Substitutions in a minibinder against Agaricus bisporus lectin

The target is Agaricus bisporus lectin: MSYTIRVTLVNPGAFQNVEKTVWHYANGGTWTEEPNGVFVLRMNGSGTSGTLRFKDSFSGEAFLAAFGVHNYKRWCDIIPDLAENDTGADIHPTYYQSGKRDNMLWQQAANIEKTDAKRVNRISIKYTVAEGNNLAATLTILRL

The starting binder is: DDDLKYFKVTYNEDNNSVKVELVKNKKDDKKPPKFSIEFPGGNGKLTEKQLKAIKKAAKKFFK

Co-folded model of the target and the binder:
């Protein structure tokens, strides 16, 4: 059973996507981009996930946003305040293989919010369509 | 893990991105990769920083 997560950036400012990752599991998946700040994760089965790393081109602030389907339910996560050498490639696997972020798969959150350490940005994910195979979420940056 | 031995690197001319797929076996094209990474805005080559990140990620698939 295939899943799609349509992620719409809201108020991204100078944040730009600098890395995409996909955990393929058994069936694989892909990120594609559409106009107007839309990222589409296509997954060929439950157990697949993707991350997007964003970096503000002026300040250098970076965060990771994760989206996936685990045990037939969507999940998400935000990791703010990435250091220069923190990457999605390094972090994404830590959700799996008994990694330190495995609990996020089972929380199966439909929304999450994180404020950066400098209290400049609040980053939130909210699934606006949280059930079924055609999921939708907003990734919003609120300037504080 | 004992089968994840290769990086497959492709360049996407449409957006100048570099995609890296961690695969178990060079000859087995029928199965999806285990993990893939894409860096937008490249020139068809991985930077040393990007390669280091990919190698670190690959080690996490194997012990």
């Amino acid at each position: 059973m295939s899943y799609t997560i349509r992620v719409t950036l809201v108020n991204p400012g100078a944040f730009q996507n600098v890395e995409k990752t996909v955990w393929h599991y058994a069936n694989g998946g892909t990120w594609t981009e559409e106009p107007n700040g839309v990222f589409v994760l296509r997954m060929n089965g439950s157990g697949t996930s993707g991350t997007l790393r964003f970096k503000d081109s002026f300040s250098g602030e970076a965060f990771l946003a994760a989206f996936g389907v685990h045990n037939y339910k969507r999940w998400c996560d935000i990791i703010p305040d990435l250091a220069e050498n923190d990457t999605g490639a390094d972090i994404h696997p830590t959700y799996y293989q008994s990694g330190k972020r495995d609990n996020m798969l089972w929380q199966q959150a439909a929304n999450i919010e994180k404020t950066d350490a400098k209290r400049v940005n609040r980053i939130s994910i909210k699934y606006t369509v949280a059930e079924g195979n055609n999921l939708a979420a907003t990734l919003t940056i609120l300037r504080l | 893990d004992d089968d994840l031995k290769y990086f497959k690197v492709t360049y996407n001319e449409d957006n100048n991105s570099v995609k890296v797929e961690l695969v178990k076996n060079k000859k087995d094209d029928k199965k999806p990769p285990k993990f893939s990474i894409e860096f937008p805005g490249g020139n068809g080559k991985l930077t040393e920083k990007q390669l280091k990140a990919i190698k670190k990620a690959a080690k996490k698939f194997f012990k």

All structures and binding effects here are computed estimates that only experiments could confirm.

What happens to binding when the binder carries F35Q and S36Q? Both sit on its third strand. F35 nestles among target T21, V22, W23, A89, H92 and P93, while S36 pairs backbones with target V22 and hydrogen-bonds to H24. Predicted binding deteriorates sharply, and the mutant cannot be placed reliably. A polar glutamine may suit the largely nonpolar pocket poorly, but either substitution could be responsible.

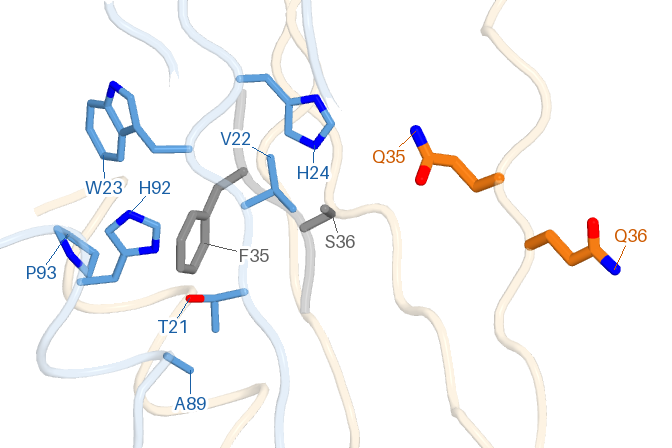
F35Q and S36Q overlaid near target V22, W23, H24 and H92, with old side chains gray, new ones orange and target residues blue. Throughout, dashed lines are the polar contacts of just the one model drawn; a bond that most other predictions lack is treated as absent in the text.

Does A57G, in the binder's helix, improve the fit where the alanine rests against target A89? No, predicted binding is about unchanged. Glycine only grazes target A89, D90 and P93, and binder P32 loses touch with target G28. The methyl group seems to contribute little, and the working design keeps A57.

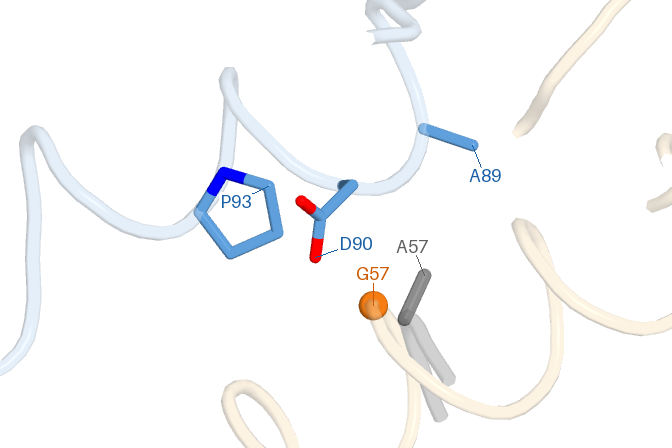
A57G beside target A89, D90 and P93.

Are F35T and I37E a help, a hindrance or neither? They replace the ring in the pocket and a strand neighbor that touches target E19, T21 and A89. A major hindrance, by prediction, with no dependable binding position. Threonine may underfill the pocket, and glutamate may be repelled by target E19.

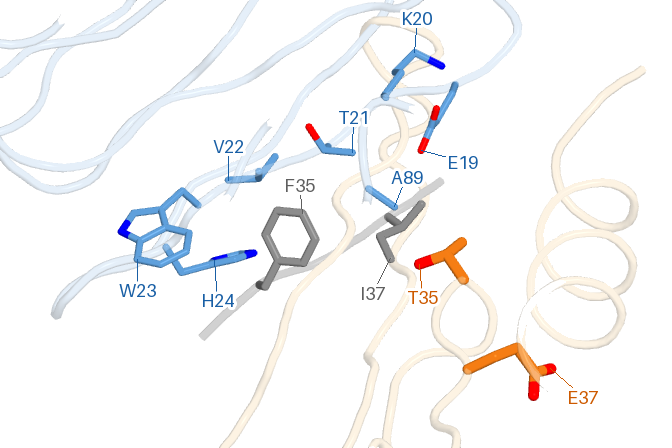
F35T and I37E overlaid near target E19, T21, W23 and A89.

True or false: a mutant with F35T and S36N, replacing the pocket ring and the serine bonded to target V22 and H24, binds about as well as the working design? False; it is predicted to bind far worse, and its placement is uncertain. Losing the ring is again a plausible cause, though asparagine may also contribute.

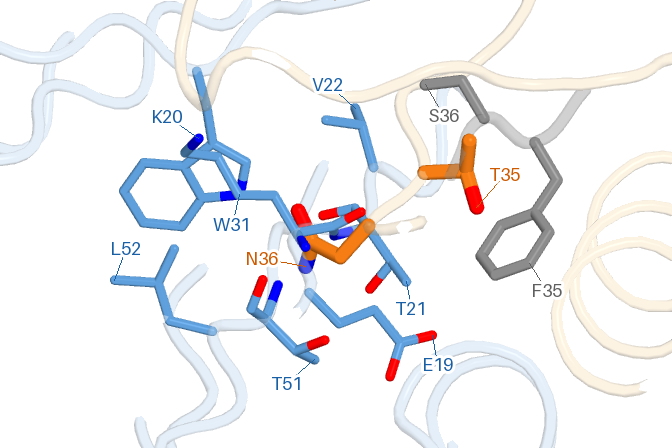
F35T and S36N overlaid near target K20, T21 and V22.

Is the mutant with F39S and P40L a poorer binder? At the end of the third strand, F39 lies against target E19 and P40 against target V18. Yes, a far poorer one in the model, which finds no convincing complex. Serine gives up a broad contact surface and leucine removes proline's backbone constraint, so either could unsettle this end.

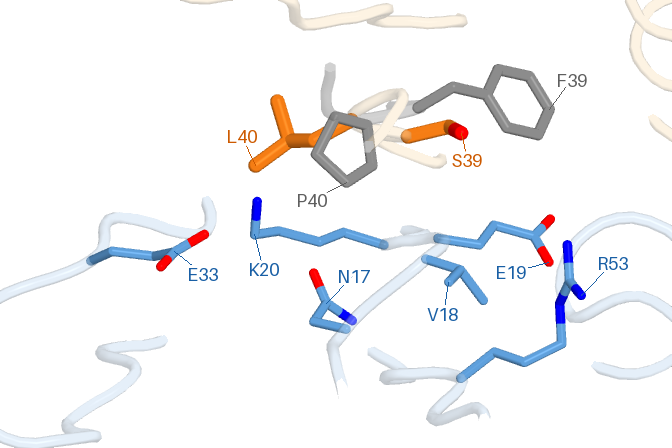
F39S and P40L overlaid near target V18, E19 and R53.

Does G41S, at a binder loop position with no steady target contact, leave binding better or worse? Better, according to the prediction. Serine makes no steady contact either, while binder F61 gains target P93 and binder P32 loses target G28. The contacts do not clearly explain the gain, though serine may stiffen the loop. G41S joins the working design.

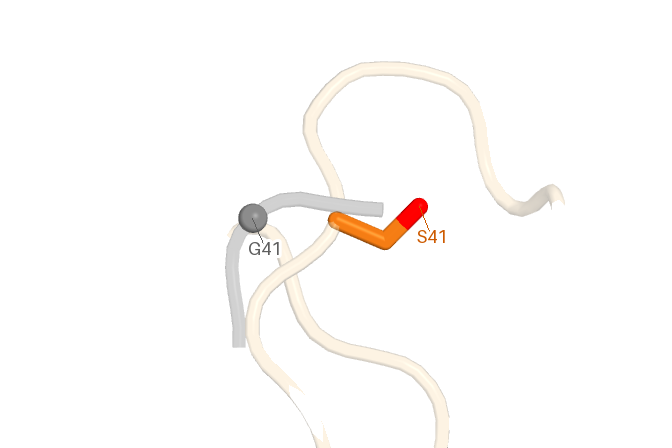
G41S, with no target residue close enough to draw.

What happens with I37L and E38D? Binder I37 touches target E19, T21 and A89, and E38 pairs backbones with target K20. Modelled binding falls steeply, leaving no trustworthy placement. Chemical similarity is not enough here: leucine and aspartate both favor strands less than the residues they replace, which may weaken the pairing.

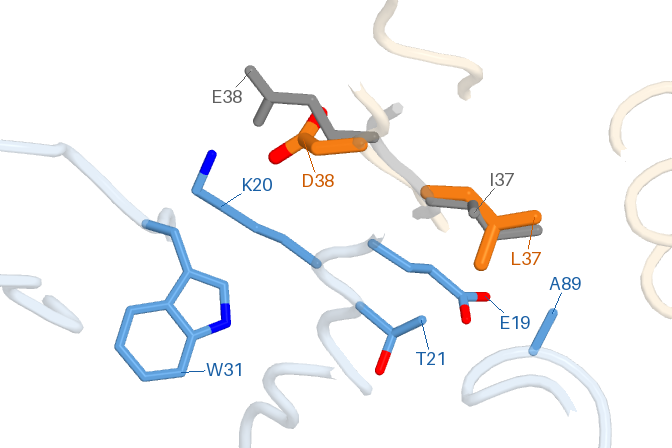
I37L and E38D overlaid near target E19, K20, T21 and A89.

Do K19H and F39E improve the interface? Binder K19, on the second strand, just brushes target T30, and F39 leans on target E19. No, predicted binding worsens greatly, and the binder's position is unresolved. An acid beside target E19 is a likely problem, although the histidine cannot be cleared.

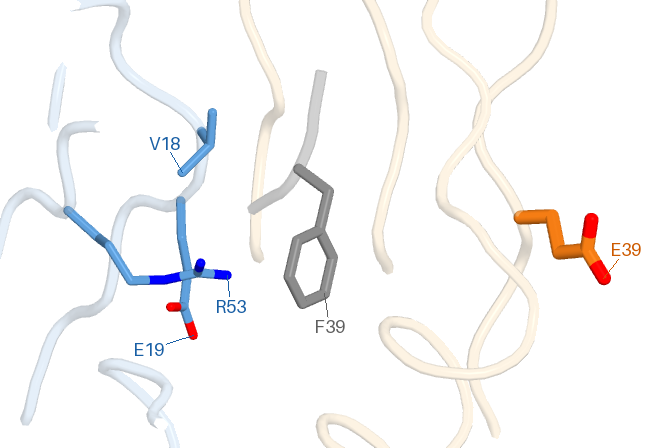
F39E overlaid near target V18, E19 and R53.

What is the verdict on P33I with S36N? Binder P33 rests against target H24, and S36 hydrogen-bonds to target H24 and the backbone of V22. A large predicted hindrance, with no reliable complex. Asparagine might disturb the strand pairing, or losing proline might reshape the strand's start; this mutant cannot tell us which.

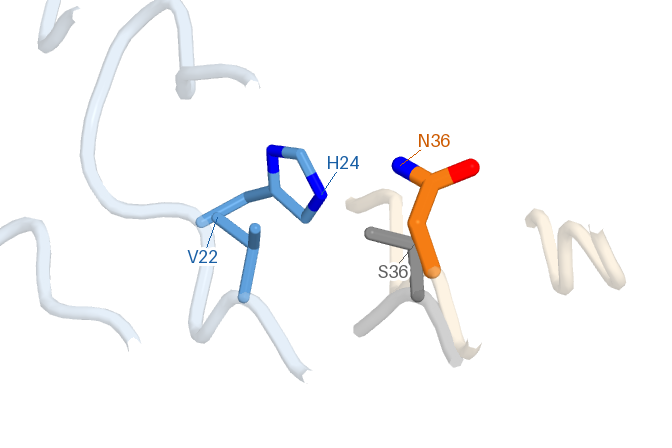
S36N overlaid near target V22 and H24.

True or false: F39D alone, replacing the ring against target E19, leaves binding about equal? False; computed binding is far worse, with no settled placement. This time position 39 is isolated. Losing the ring's packing would fit the serine, glutamate and aspartate mutants alike, and the acids may add repulsion from target E19.

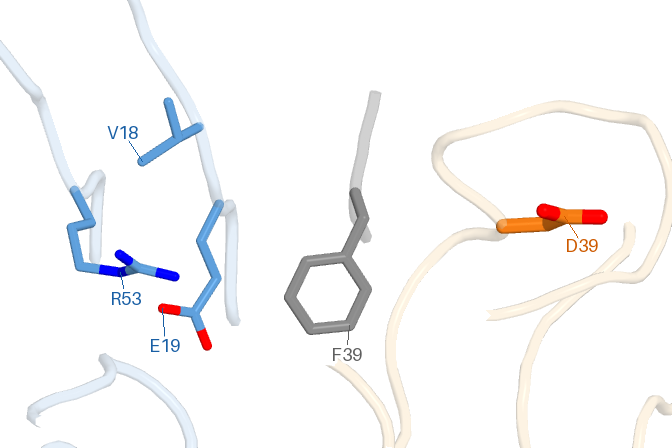
F39D overlaid near target V18, E19 and R53.

Do K19D and K60T make a poorer binder? Binder K19 skims target T30, and K60, in the helix, now only skims target D90, P93 and T94. Yes, the prediction is far poorer, and the binding position is doubtful. Such light contacts do not explain so large a loss. Removing positive charge near target D90, or destabilizing the binder's own fold, might.

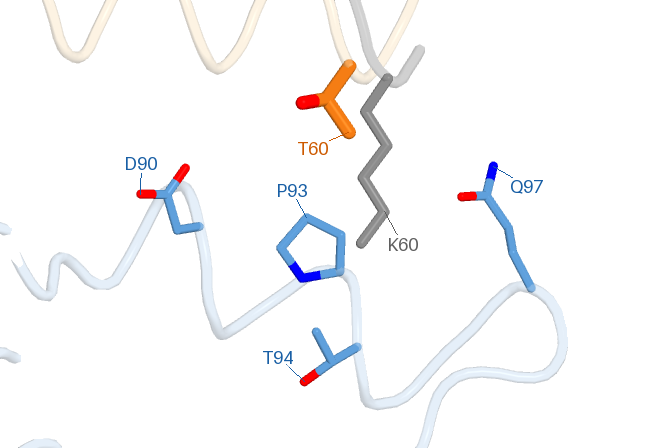
K60T overlaid near target D90, P93, T94 and Q97.

Is binding better or worse with F35W, which puts a larger aromatic into the pocket lined by target W23, A89, H92 and P93? Much worse, the model says, and it cannot dock the mutant with confidence. Tryptophan is probably too bulky. Together with the glutamine and threonine mutants, this suggests that the pocket is particular about size and shape.

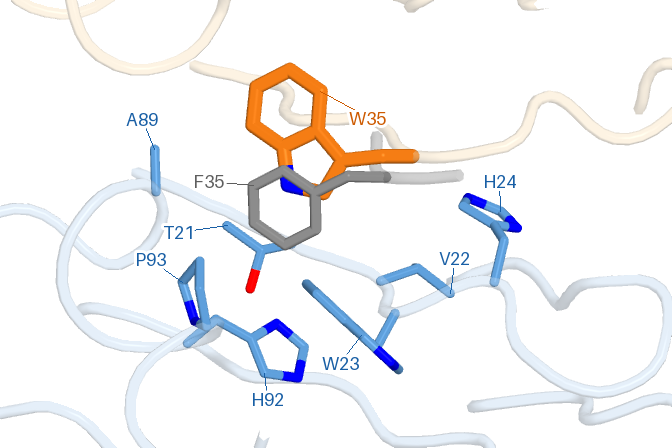
F35W among target T21, V22, W23, H24, A89, H92 and P93.

What happens with K34L and E38R? These binder residues pair through their backbones with target H24 and K20, respectively. Predicted binding deteriorates badly, and no credible arrangement emerges. Backbone bonds need no particular side chain, but arginine would bring a positive charge beside target K20. The leucine's share is unknown.

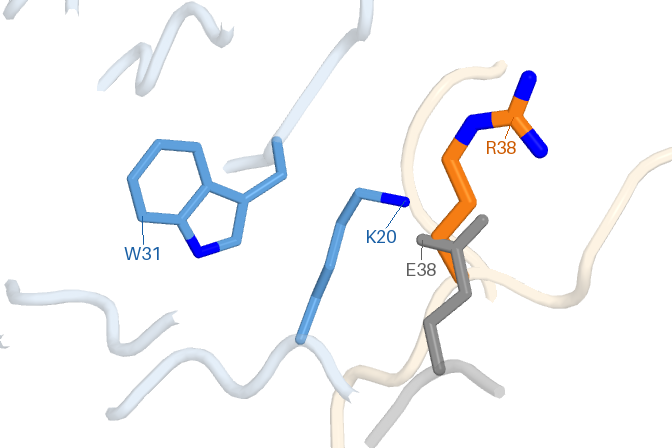
E38R overlaid near target K20 and W31.

Do K8V and P33I improve the fit? Binder K8, on the first strand, has no steady target contact, and P33 lies against target H24. Yes, predicted binding improves greatly. I33 now sits against target W23 and Y25, while V8 still makes no steady contact. Binder P32 gains a backbone hydrogen bond to target A26, K31 touches A26, and K34 settles against H24. Meanwhile binder S36 loses its hydrogen bond to target H24, I37 leaves E19, and F61 leaves P93.

Isoleucine plausibly covers the aromatic patch and lets the strand pairing extend, while valine may stabilize the binder's sheet. Neither is tested alone, so they share the credit, and both enter the working design.

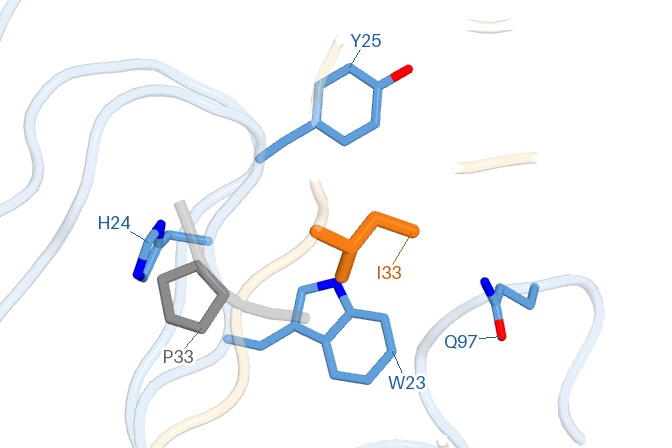
P33I overlaid near target W23, H24, Y25 and Q97.

Are F35L and K60L a help, a hindrance or neither? Binder F35 fills its pocket, and K60 makes only glancing contact with target D90. A hindrance, with plainly weaker predicted binding. L35 keeps target W23, A89 and H92 but loses T21, V22 and P93, and L60 still only grazes D90. Binder I37 regains target E19, while K49 loses its hydrogen bond to the backbone of target E84. Leucine seems to fill the pocket only partly, though K60L may contribute. Neither is kept.

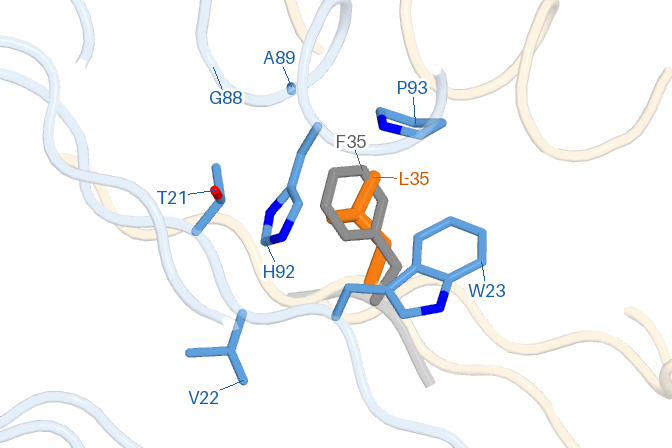
F35L among target T21, V22, W23, A89, H92 and P93.

True or false: S36N alone, where the serine pairs backbones with target V22, leaves binding about equal? False; the mutant is predicted to bind far worse and has no dependable placement. The asparagine is enough by itself, so it could also account for the earlier loss with P33I. Since the glutamine mutant also fares badly, the position may need a small side chain for the strands to lie close.

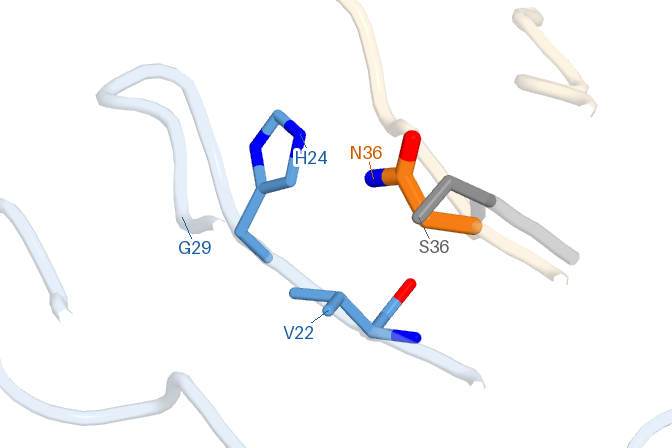
S36N overlaid near target V22, H24 and G29.

The best design carries K8V, P33I and G41S, and is predicted to bind far better than the start, with a confidently modelled interface: DDDLKYFVVTYNEDNNSVKVELVKNKKDDKKPIKFSIEFPSGNGKLTEKQLKAIKKAAKKFFK

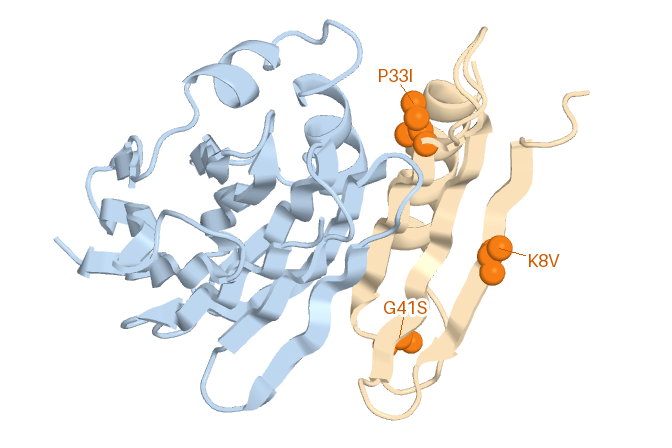
The whole final complex, with the target pale blue, the binder pale orange and the side chains that differ from the start as orange spheres.

For this target, the predictions favor a binder strand running alongside the target's own, with binder positions 32, 34, 36 and 38 bonding to the backbone of target A26, H24, V22 and K20. They most clearly favor phenylalanine at 35, in the pocket around target W23, H92 and P93, serine at 36, and phenylalanine at 39 against target E19. With evidence only from paired substitutions, they also favor isoleucine at 33 against target W23 and Y25, isoleucine at 37 against T21 and A89, and glutamate at 38 beside K20. Away from the target, serine at 41 is predicted to help, and valine at 8 may too.

The binder's helix adds salt bridges from K49 to target E84 and from K56 to target D90, and sets F61 against target W23, though none of these is tested; position 57 accepts alanine or glycine. The predictions argue against tryptophan at 35, asparagine at 36 and an acid at 39. Less firmly, they discourage smaller or polar residues at 35, a positive charge beside target K20, and swaps that make the pairing strand less likely to form.